Side-chain swaps in a minibinder against a Bacteroidota histidine phosphatase family protein

A pocket rich in arginine and histidine, bordered by acidic residues, an exposed tryptophan and a small nonpolar patch, poses a mixed chemical problem. A binder must compensate for the water it strips from charged groups while also fitting the greasy surfaces beside them. The target here, a histidine phosphatase family protein from Bacteroidota, presented such a site to a helical minibinder of 86 residues.

Target sequence: MKKLYLIRHAKSSWDDPSLDDFDRPLNGRGKRDAPFMAELLAARKFGPDALVSSPAKRAITTARHFADAFGVERSSIIQERGIYEASAGELLDIINDFTDDWQTVLFFGHNPAFTMLANLFTTSYIGNIPTCGIVGIELSVGRWRELERGGGRVVEFHFPKQHFPG

Starting binder sequence: MEELLEKMKEQLEKIGGKAEEFLEKEFEEVVEAYEEGDDDGTLSAIDSLMDEVSDIEIQMNNLDFDKEAFREFKELAFEFRRKLKQ

Predicted complex (target, then binder):
Amino acid sequence: MKKLYLIRHAKSSWDDPSLDDFDRPLNGRGKRDAPFMAELLAARKFGPDALVSSPAKRAITTARHFADAFGVERSSIIQERGIYEASAGELLDIINDFTDDWQTVLFFGHNPAFTMLANLFTTSYIGNIPTCGIVGIELSVGRWRELERGGGRVVEFHFPKQHFPG
Amino acid sequence: MEELLEKMKEQLEKIGGKAEEFLEKEFEEVVEAYEEGDDDGTLSAIDSLMDEVSDIEIQMNNLDFDKEAFREFKELAFEFRRKLKQ
């Protein structure tokens, strides 16, 4: 049974407005949230077959915290440039190209496309995936290429504010 | 500061579409934290709003919304953040 985790990058810094968007780093809260949320997911005691990430600094940095939590080499994270500016449809195209040898994938990227993608698989509308939010999708199809609207079901949704009051 | 929030709300209402939907909730959190006098919470909320602005901006060609209102909203958000930090 294939499972996809959509993970929005952790909170980023706005202290240097001269940086290109691609290069903007995590802020202090993002540096605390990313390892926390990564450990929360790793406590499920499964082994992801792949971590696939936007190469934007805020996304890849988030992905590295998840790699650490799962005991996976950071260098094994697949950086997929196409995620950075992708629509929900383009994200689905990327997912459709995953090898069927992968059963569980952690997929790191950006809103609004990630929220729109998640809503293809739920009847309980998700208004927004917050930074470092995690949406778990269970596939109802056997192959990644077969995944389309309604071909999976959102089974979990976690985000930092559920665990930190401020 | 309150004038900036009023101007931001005016531009937000012009943005439209999914872009307005994604920004509205984060903007409300900025206003709420500001009205509570929570300086750290306000800074955290404006940073979250600006993360939404950034993510929407990289989707400019894929979403239908008022680009001029969005640009103005972005500029006002940066100004608000700058004044918070003095």

All structures, and every judgement that a swap strengthened, weakened or preserved binding, were computed rather than measured.

1. Next to the starting design, the variant with p.Asp47Glu and p.Ser48Asn was predicted to bind the target better. Both helix 3 positions kept their partners, with Glu47 lying against target Trp14 and Asn48 hydrogen bonding to target Lys11. The backbone of binder Ser44 gained a bond to that lysine, while binder Gln59 lost one to the backbone of target Glu85. The longer side chains may have reached their partners more comfortably. Both swaps were kept, and this variant became the current lead.

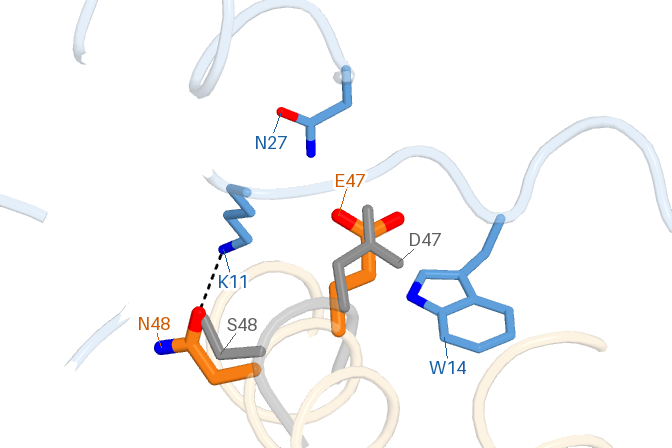
The swaps p.Asp47Glu and p.Ser48Asn near target Lys11, Trp14 and Asn27, with old side chains in gray, new ones in orange and target residues in blue. The close-ups each come from a single predicted structure, whose polar contacts are dashed; the text counts only contacts that most of the models share.

2. Swapping in p.Phe22Leu, p.Asp55Glu and p.Arg81Leu left a weaker predicted binder than the current lead. On helix 2, Leu22 still touched target Pro112 but exchanged target Thr115 for Asn128. On helix 3, Glu55 lacked the aspartate's salt bridge to target Arg58. On helix 4, Leu81 stayed against target Trp14 but could neither bond to its backbone nor pair with target Asp15. These polar losses may have outweighed a new salt bridge from binder Glu47 to target Lys11.

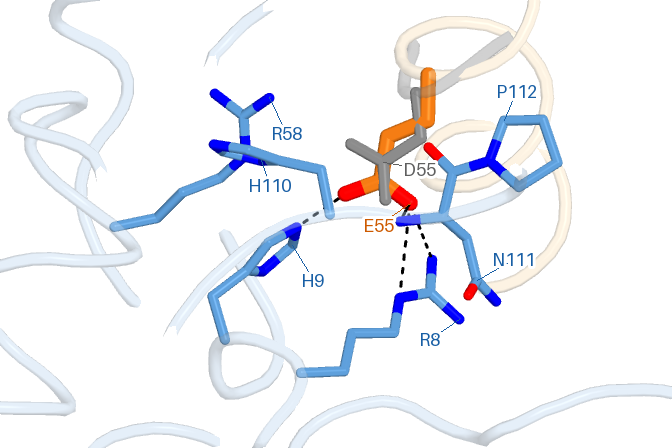
The swap p.Asp55Glu among target Arg8, His9, Arg58, His110 and Asn111.

3. Introduced alone into the current lead, p.Asp55Glu produced no net change in predicted binding and was not kept. Glutamate preserved the salt bridge to target Arg8 and the hydrogen bonds to target His9 and the Asn111 backbone, but lost target Arg58. The basic pocket apparently accepted either acid, which suggested that the loss in trial 2 involved the swaps at binder positions 22 or 81.

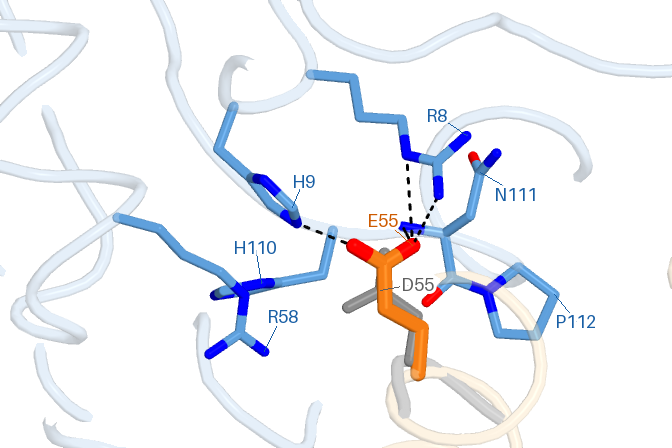
The swap p.Asp55Glu beside target Arg8, His9, Arg58 and Asn111.

4. With p.Asn48Gln, p.Gln59Asn and p.Phe78Lys in place, the target was expected to be held equally tightly. Binder Gln48 rested against target Lys11 and moved its hydrogen bond to target Thr131. On helix 3, Asn59 reproduced the glutamine's contacts with target Ala86 and Pro112. On helix 4, Lys78 gave up the phenylalanine's contact with target Trp14, so that contact was probably minor or compensated. The current lead was unchanged.

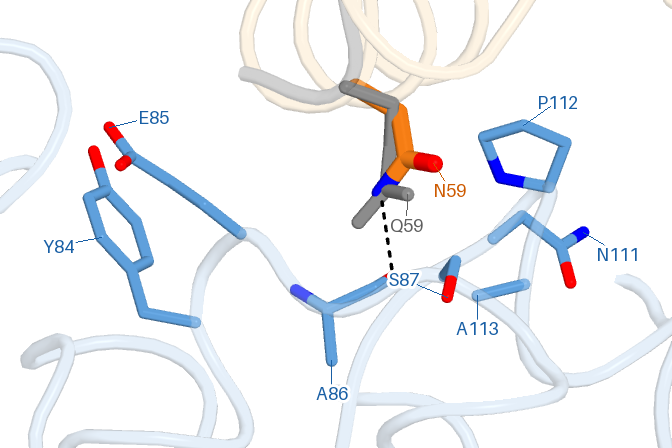
The swap p.Gln59Asn near target Glu85, Ala86, Pro112 and Ala113.

5. Compared with the current lead, the p.Glu29Met variant was modelled as binding equally well and was set aside. Both side chains at this helix 2 position only grazed target Lys161, so charge there seemed to matter little. Binder Gln59 regained its bond to the backbone of target Glu85 without evident benefit.

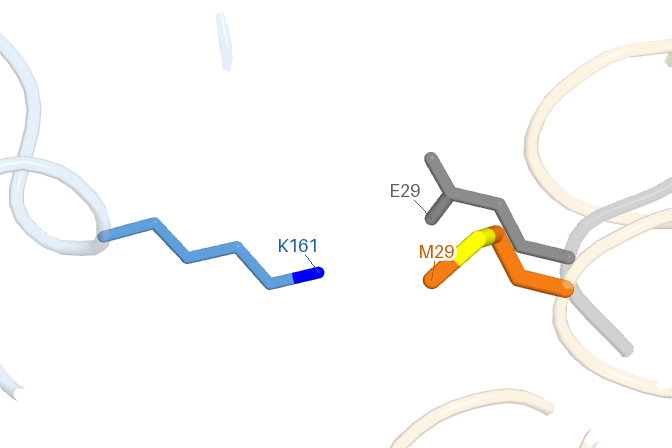
The swap p.Glu29Met beside target Lys161.

6. Swapping in p.Glu47Val and p.Glu52Pro weakened predicted binding. Binder Val47 still met target Trp14, but Pro52 lost the glutamate's salt bridge to target Arg8 and hydrogen bond to target Asn128. Binder Ser44 also let go of target Lys11, which paired with binder Asp51. Proline lacks a backbone amide hydrogen and may have distorted helix 3, although neither swap was tested alone.

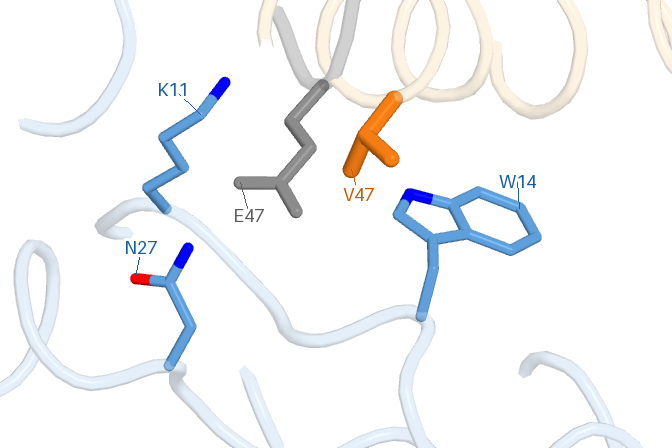
The swap p.Glu47Val near target Lys11, Trp14 and Asn27.

7. Introduced into the current lead, p.Ile58Tyr produced a loss in computed binding. The isoleucine on helix 3 had nestled against target Tyr84 and His110, whereas the tyrosine lay against target Asp21 and Glu85. The ring was probably too bulky for the original space and traded aromatic neighbours for less suitable acidic ones.

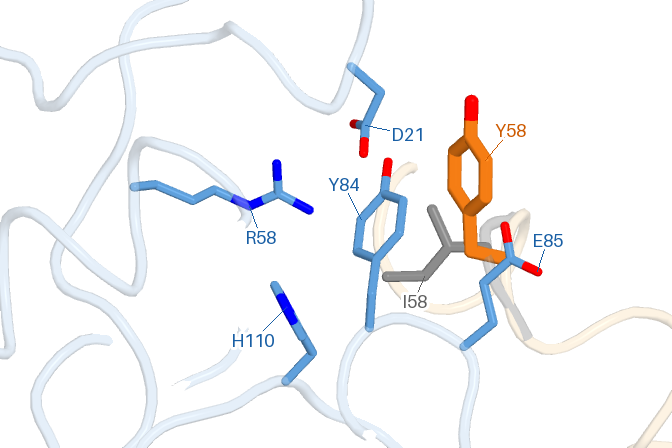
The swap p.Ile58Tyr among target Asp21, Tyr84, Glu85 and His110.

8. With p.Glu52Gln and p.Phe78Asp, the target was predicted to be held about as tightly as before, and neither swap was kept. Binder Gln52 replaced the salt bridge with a hydrogen bond to target Arg8 and also bonded to target Asn111 and Asn128, suggesting that this position did not need a charge. Binder Asp78 made no lasting contact, so the phenylalanine's packing against target Trp14 again appeared dispensable.

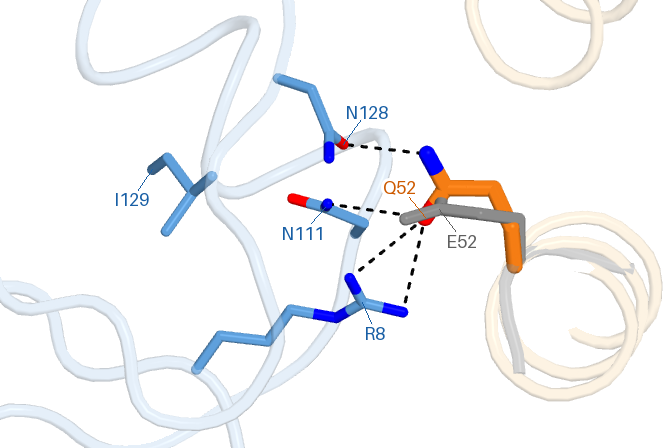
The swap p.Glu52Gln near target Arg8, Asn111 and Asn128.

9. Next to the current lead, the variant with p.Glu47Gln and p.Glu52Thr was predicted to bind worse. Binder Gln47 remained on target Trp14, but Thr52 scarcely reached target Arg8 and lost the bond to target Asn128. The backbone bond from binder Ser44 to target Lys11 also disappeared. A short, branched residue may have suited position 52 poorly, though this trial, like trial 6, also removed binder Glu47.

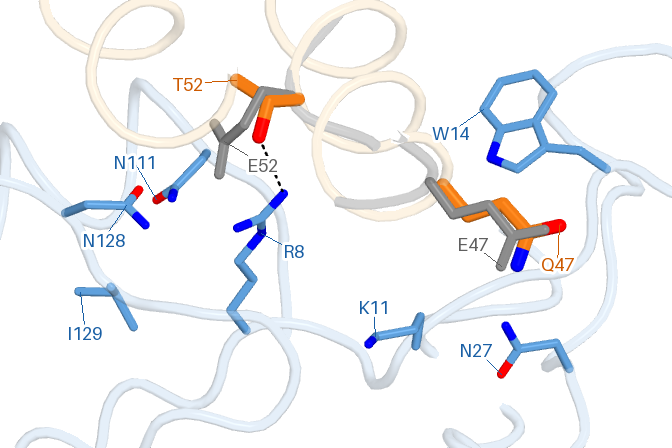
The swaps p.Glu47Gln and p.Glu52Thr with target Arg8, Lys11, Trp14 and Asn128.

10. Swapping in p.Met50Phe and p.Ile58Trp left a far weaker predicted binder. In the current lead, Met50 on helix 3 lay against target Trp14, and Ile58 against target Tyr84 and His110. The variant could not be placed reliably on the target, so its contacts offered no explanation. Crowding at binder position 58 would fit trial 7, but the phenylalanine may also have contributed.

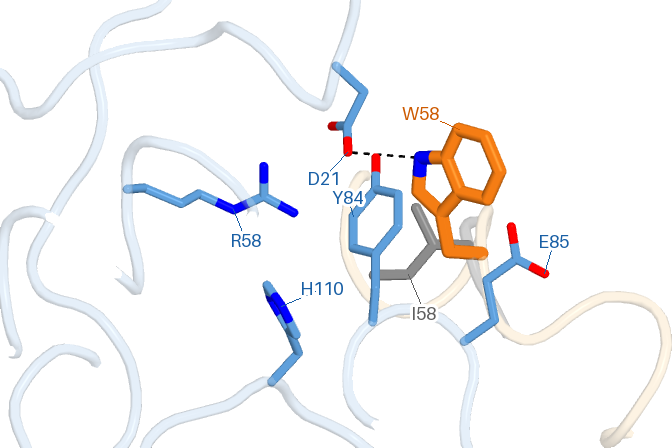
The swap p.Ile58Trp with target Asp21, Tyr84, Glu85 and His110.

11. Introduced together, p.Asp51Thr and p.Asp55Glu produced a gain in predicted binding. On helix 3, Thr51 kept a hydrogen bond to target Trp14 but shed the aspartate's links to target Ser12, Arg24 and Thr131. Binder Glu55 now paired with both Arg8 and Arg58 of the target, and the backbone of binder Glu47 gained a bond to target Trp14. Since p.Asp55Glu alone had been neutral, the gain appeared to require the threonine, either by itself or by letting the longer acid settle into the pocket. Both swaps entered the current lead.

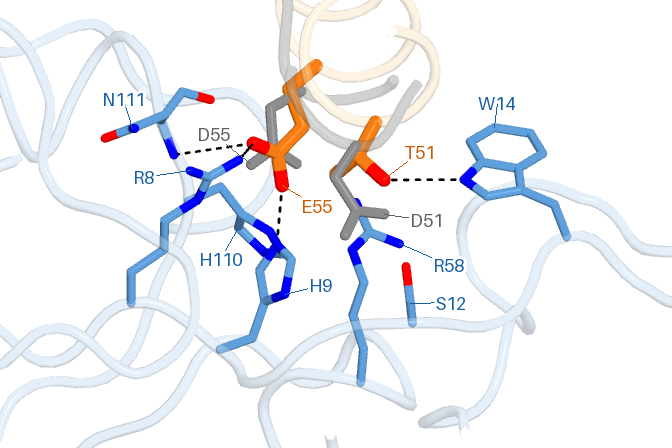
The swaps p.Asp51Thr and p.Asp55Glu near target Arg8, His9, Ser12, Trp14 and Arg58.

12. With p.Glu52Met, the target was expected to be held more tightly. The binder gave up a salt bridge to target Arg8 and laid the methionine against target Asn111, while binder Glu55 gained contact with target His110. Because Glu55 already engaged that arginine, a long, neutral side chain may have been cheaper to bury than a second acid. The swap was carried forward.

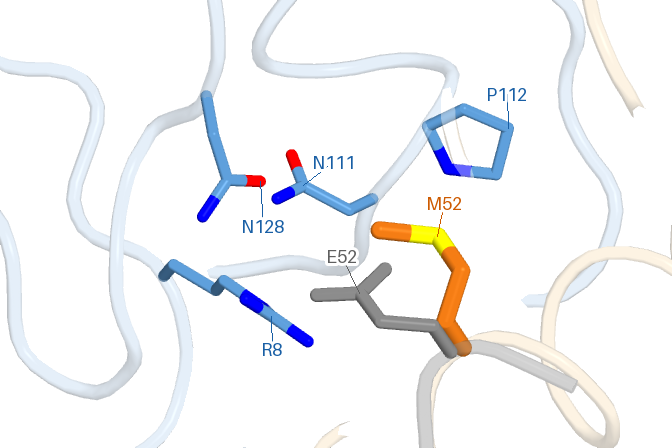
The swap p.Glu52Met among target Arg8, Asn111, Pro112 and Asn128.

13. Against the current lead, the variant with p.Glu21Trp, p.Ser44Phe and p.Arg81Glu was predicted to bind far worse. Binder Glu21 had only brushed target Tyr125, and the backbone of binder Ser44 had bonded to target Lys11. Binder Arg81 had engaged both Trp14 and Asp15 of the target. No dependable arrangement emerged for the variant, leaving the cause uncertain. Repulsion from target Asp15 was plausible, as was crowding by the new rings.

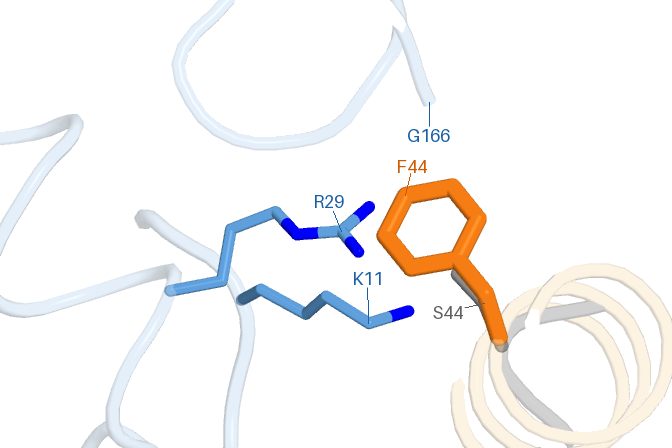
The swap p.Ser44Phe near target Lys11, Arg29 and Gly166, with the variant laid onto the earlier design's pose.

14. Swapping in p.Glu21Ala and p.Ser54Val left an equally good predicted binder, and the current lead stood. On helix 2, Ala21 lost the marginal contact with target Tyr125. On helix 3, Val54 stayed against target Trp14 but could not retain the serine's hydrogen bond to target Asp21. That bond was perhaps worth little, or was offset by the added nonpolar surface.

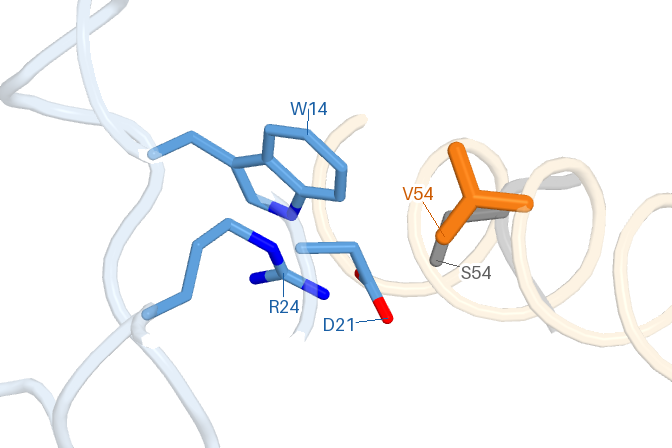
The swap p.Ser54Val beside target Trp14, Asp21 and Arg24.

15. Introduced into the current lead, p.Gly41Asn, p.Ile58Val and p.Met60Arg produced a gain in computed binding. Binder Val58 kept the isoleucine's contacts with target Tyr84 and Glu85 but withdrew from target Asp21. Neighbouring binder Gln59 gained packing against target Glu85 and a bond to the backbone of target Ala113. Binder positions 41 and 60 had no persistent target contact before or after. The smaller valine may have let helix 3 seat better, or the other swaps may have acted through the helix itself. All three were kept.

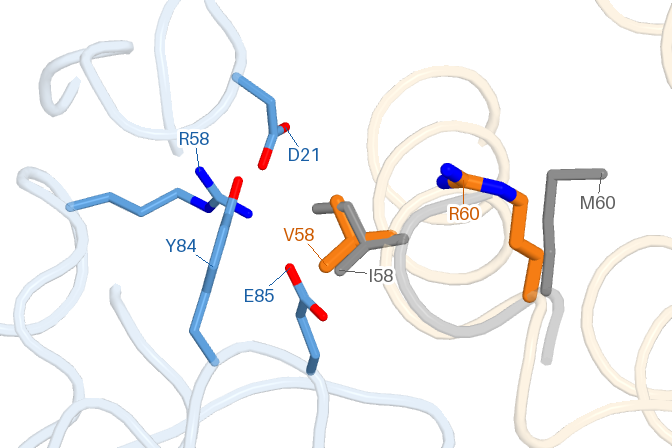
The swaps p.Ile58Val and p.Met60Arg with target Asp21, Arg58, Tyr84 and Glu85.

16. With p.Phe22Tyr, p.Ile56Trp and p.Asn62His, the target was predicted to be held far more weakly. Binder Tyr22 kept target Pro112 but left Thr115 and Met116 for Asn111, while Trp56 on helix 3 extended from target Pro112 onto Met116. Binder His62 lost all of the asparagine's contacts with target Glu85, Ser87 and Glu90, and binder Met52 came off target Asn111. The larger residues probably disturbed the fit, and new bonds from binder Arg60 to target Glu85 and Glu90 did not make up for it.

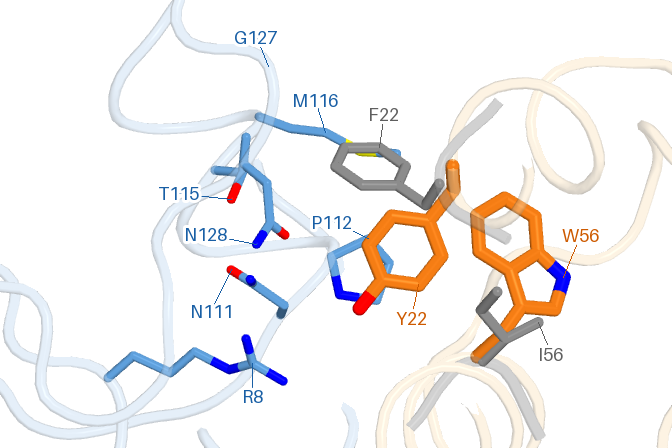
The swaps p.Phe22Tyr and p.Ile56Trp near target Asn111, Pro112, Thr115 and Met116.

17. Next to the current lead, the variant with p.Met50Trp and p.Leu63Ile was modelled as binding worse. Binder Trp50 still touched target Trp14, but that target residue lost its contact with binder Phe78 and its bond to the backbone of binder Glu47. In the binder loop, Ile63 settled on target Pro112, which the leucine had only skimmed. The bulky indole may have disrupted the packing around target Trp14, although its effect was not isolated.

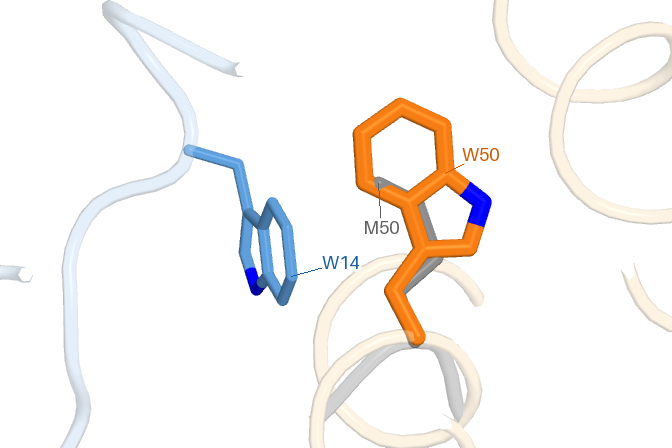
The swap p.Met50Trp beside target Trp14.

18. Swapping in p.Glu21Ile, p.Met50Val and p.Gln59Val left a weaker predicted binder. Binder Ile21 remained at the fringe of target Tyr125, and Val50 still touched target Trp14, though the backbone bond from binder Glu47 to that residue was lost. Binder Val59 stayed against target Glu85 and Pro112 but could not bond to the backbone of target Asn111 and Ala113. The missing bonds, or the addition of valines with low helix propensity, could have explained the result.

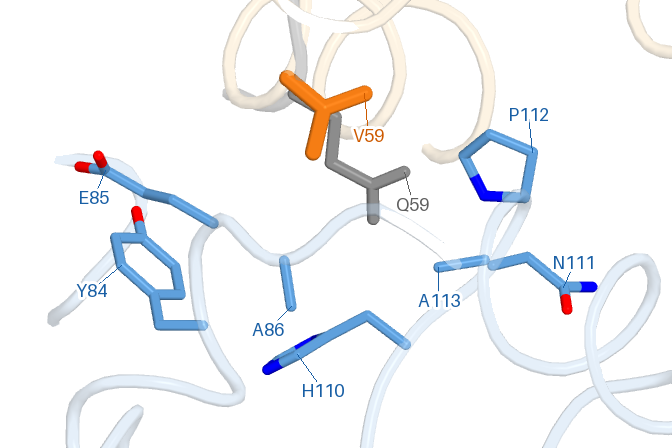
The swap p.Gln59Val among target Glu85, Asn111, Pro112 and Ala113.

The best design was the lead from trial 15, which was predicted to bind far better than the starting design and had a confidently modelled interface. It carried p.Gly41Asn, p.Asp47Glu, p.Ser48Asn, p.Asp51Thr, p.Glu52Met, p.Asp55Glu, p.Ile58Val and p.Met60Arg.

Final binder sequence: MEELLEKMKEQLEKIGGKAEEFLEKEFEEVVEAYEEGDDDNTLSAIENLMTMVSEIEVQRNNLDFDKEAFREFKELAFEFRRKLKQ

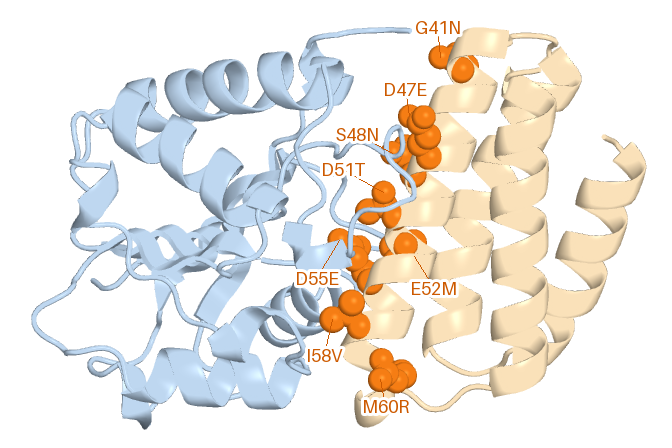
The whole final complex, with the target in pale blue, the binder in pale orange and side chains that differ from the start as orange spheres.

The predictions favored an interface carried by binder helix 3, with an acid at position 55 facing target Arg8 and His9. Around it they favored neutral residues over further acids: threonine at 51, tested only alongside Glu55, and a long methionine at 52. Binder position 58 suited a compact aliphatic residue against target Tyr84, while amides at 48, 59 and 62 supplied hydrogen bonds to target Lys11 and exposed target backbone.

On one flank, the best design surrounded target Trp14 with binder Glu47, Met50, Thr51 and Arg81, and offered binder Arg81 and Lys85 to target Asp15. On the other, binder Phe22 and Ile56 covered the nonpolar patch around target Pro112. Binder positions 21, 29, 54 and 78 each tolerated at least one swap.

The clearest feature to avoid was an aromatic ring at binder position 58. On the less certain evidence of combined swaps, the predictions also disfavored proline or threonine at 52, bulky rings at 44 or 56, valine at 59, and replacement of the binder's Phe22, Met50, Asn62 or Arg81.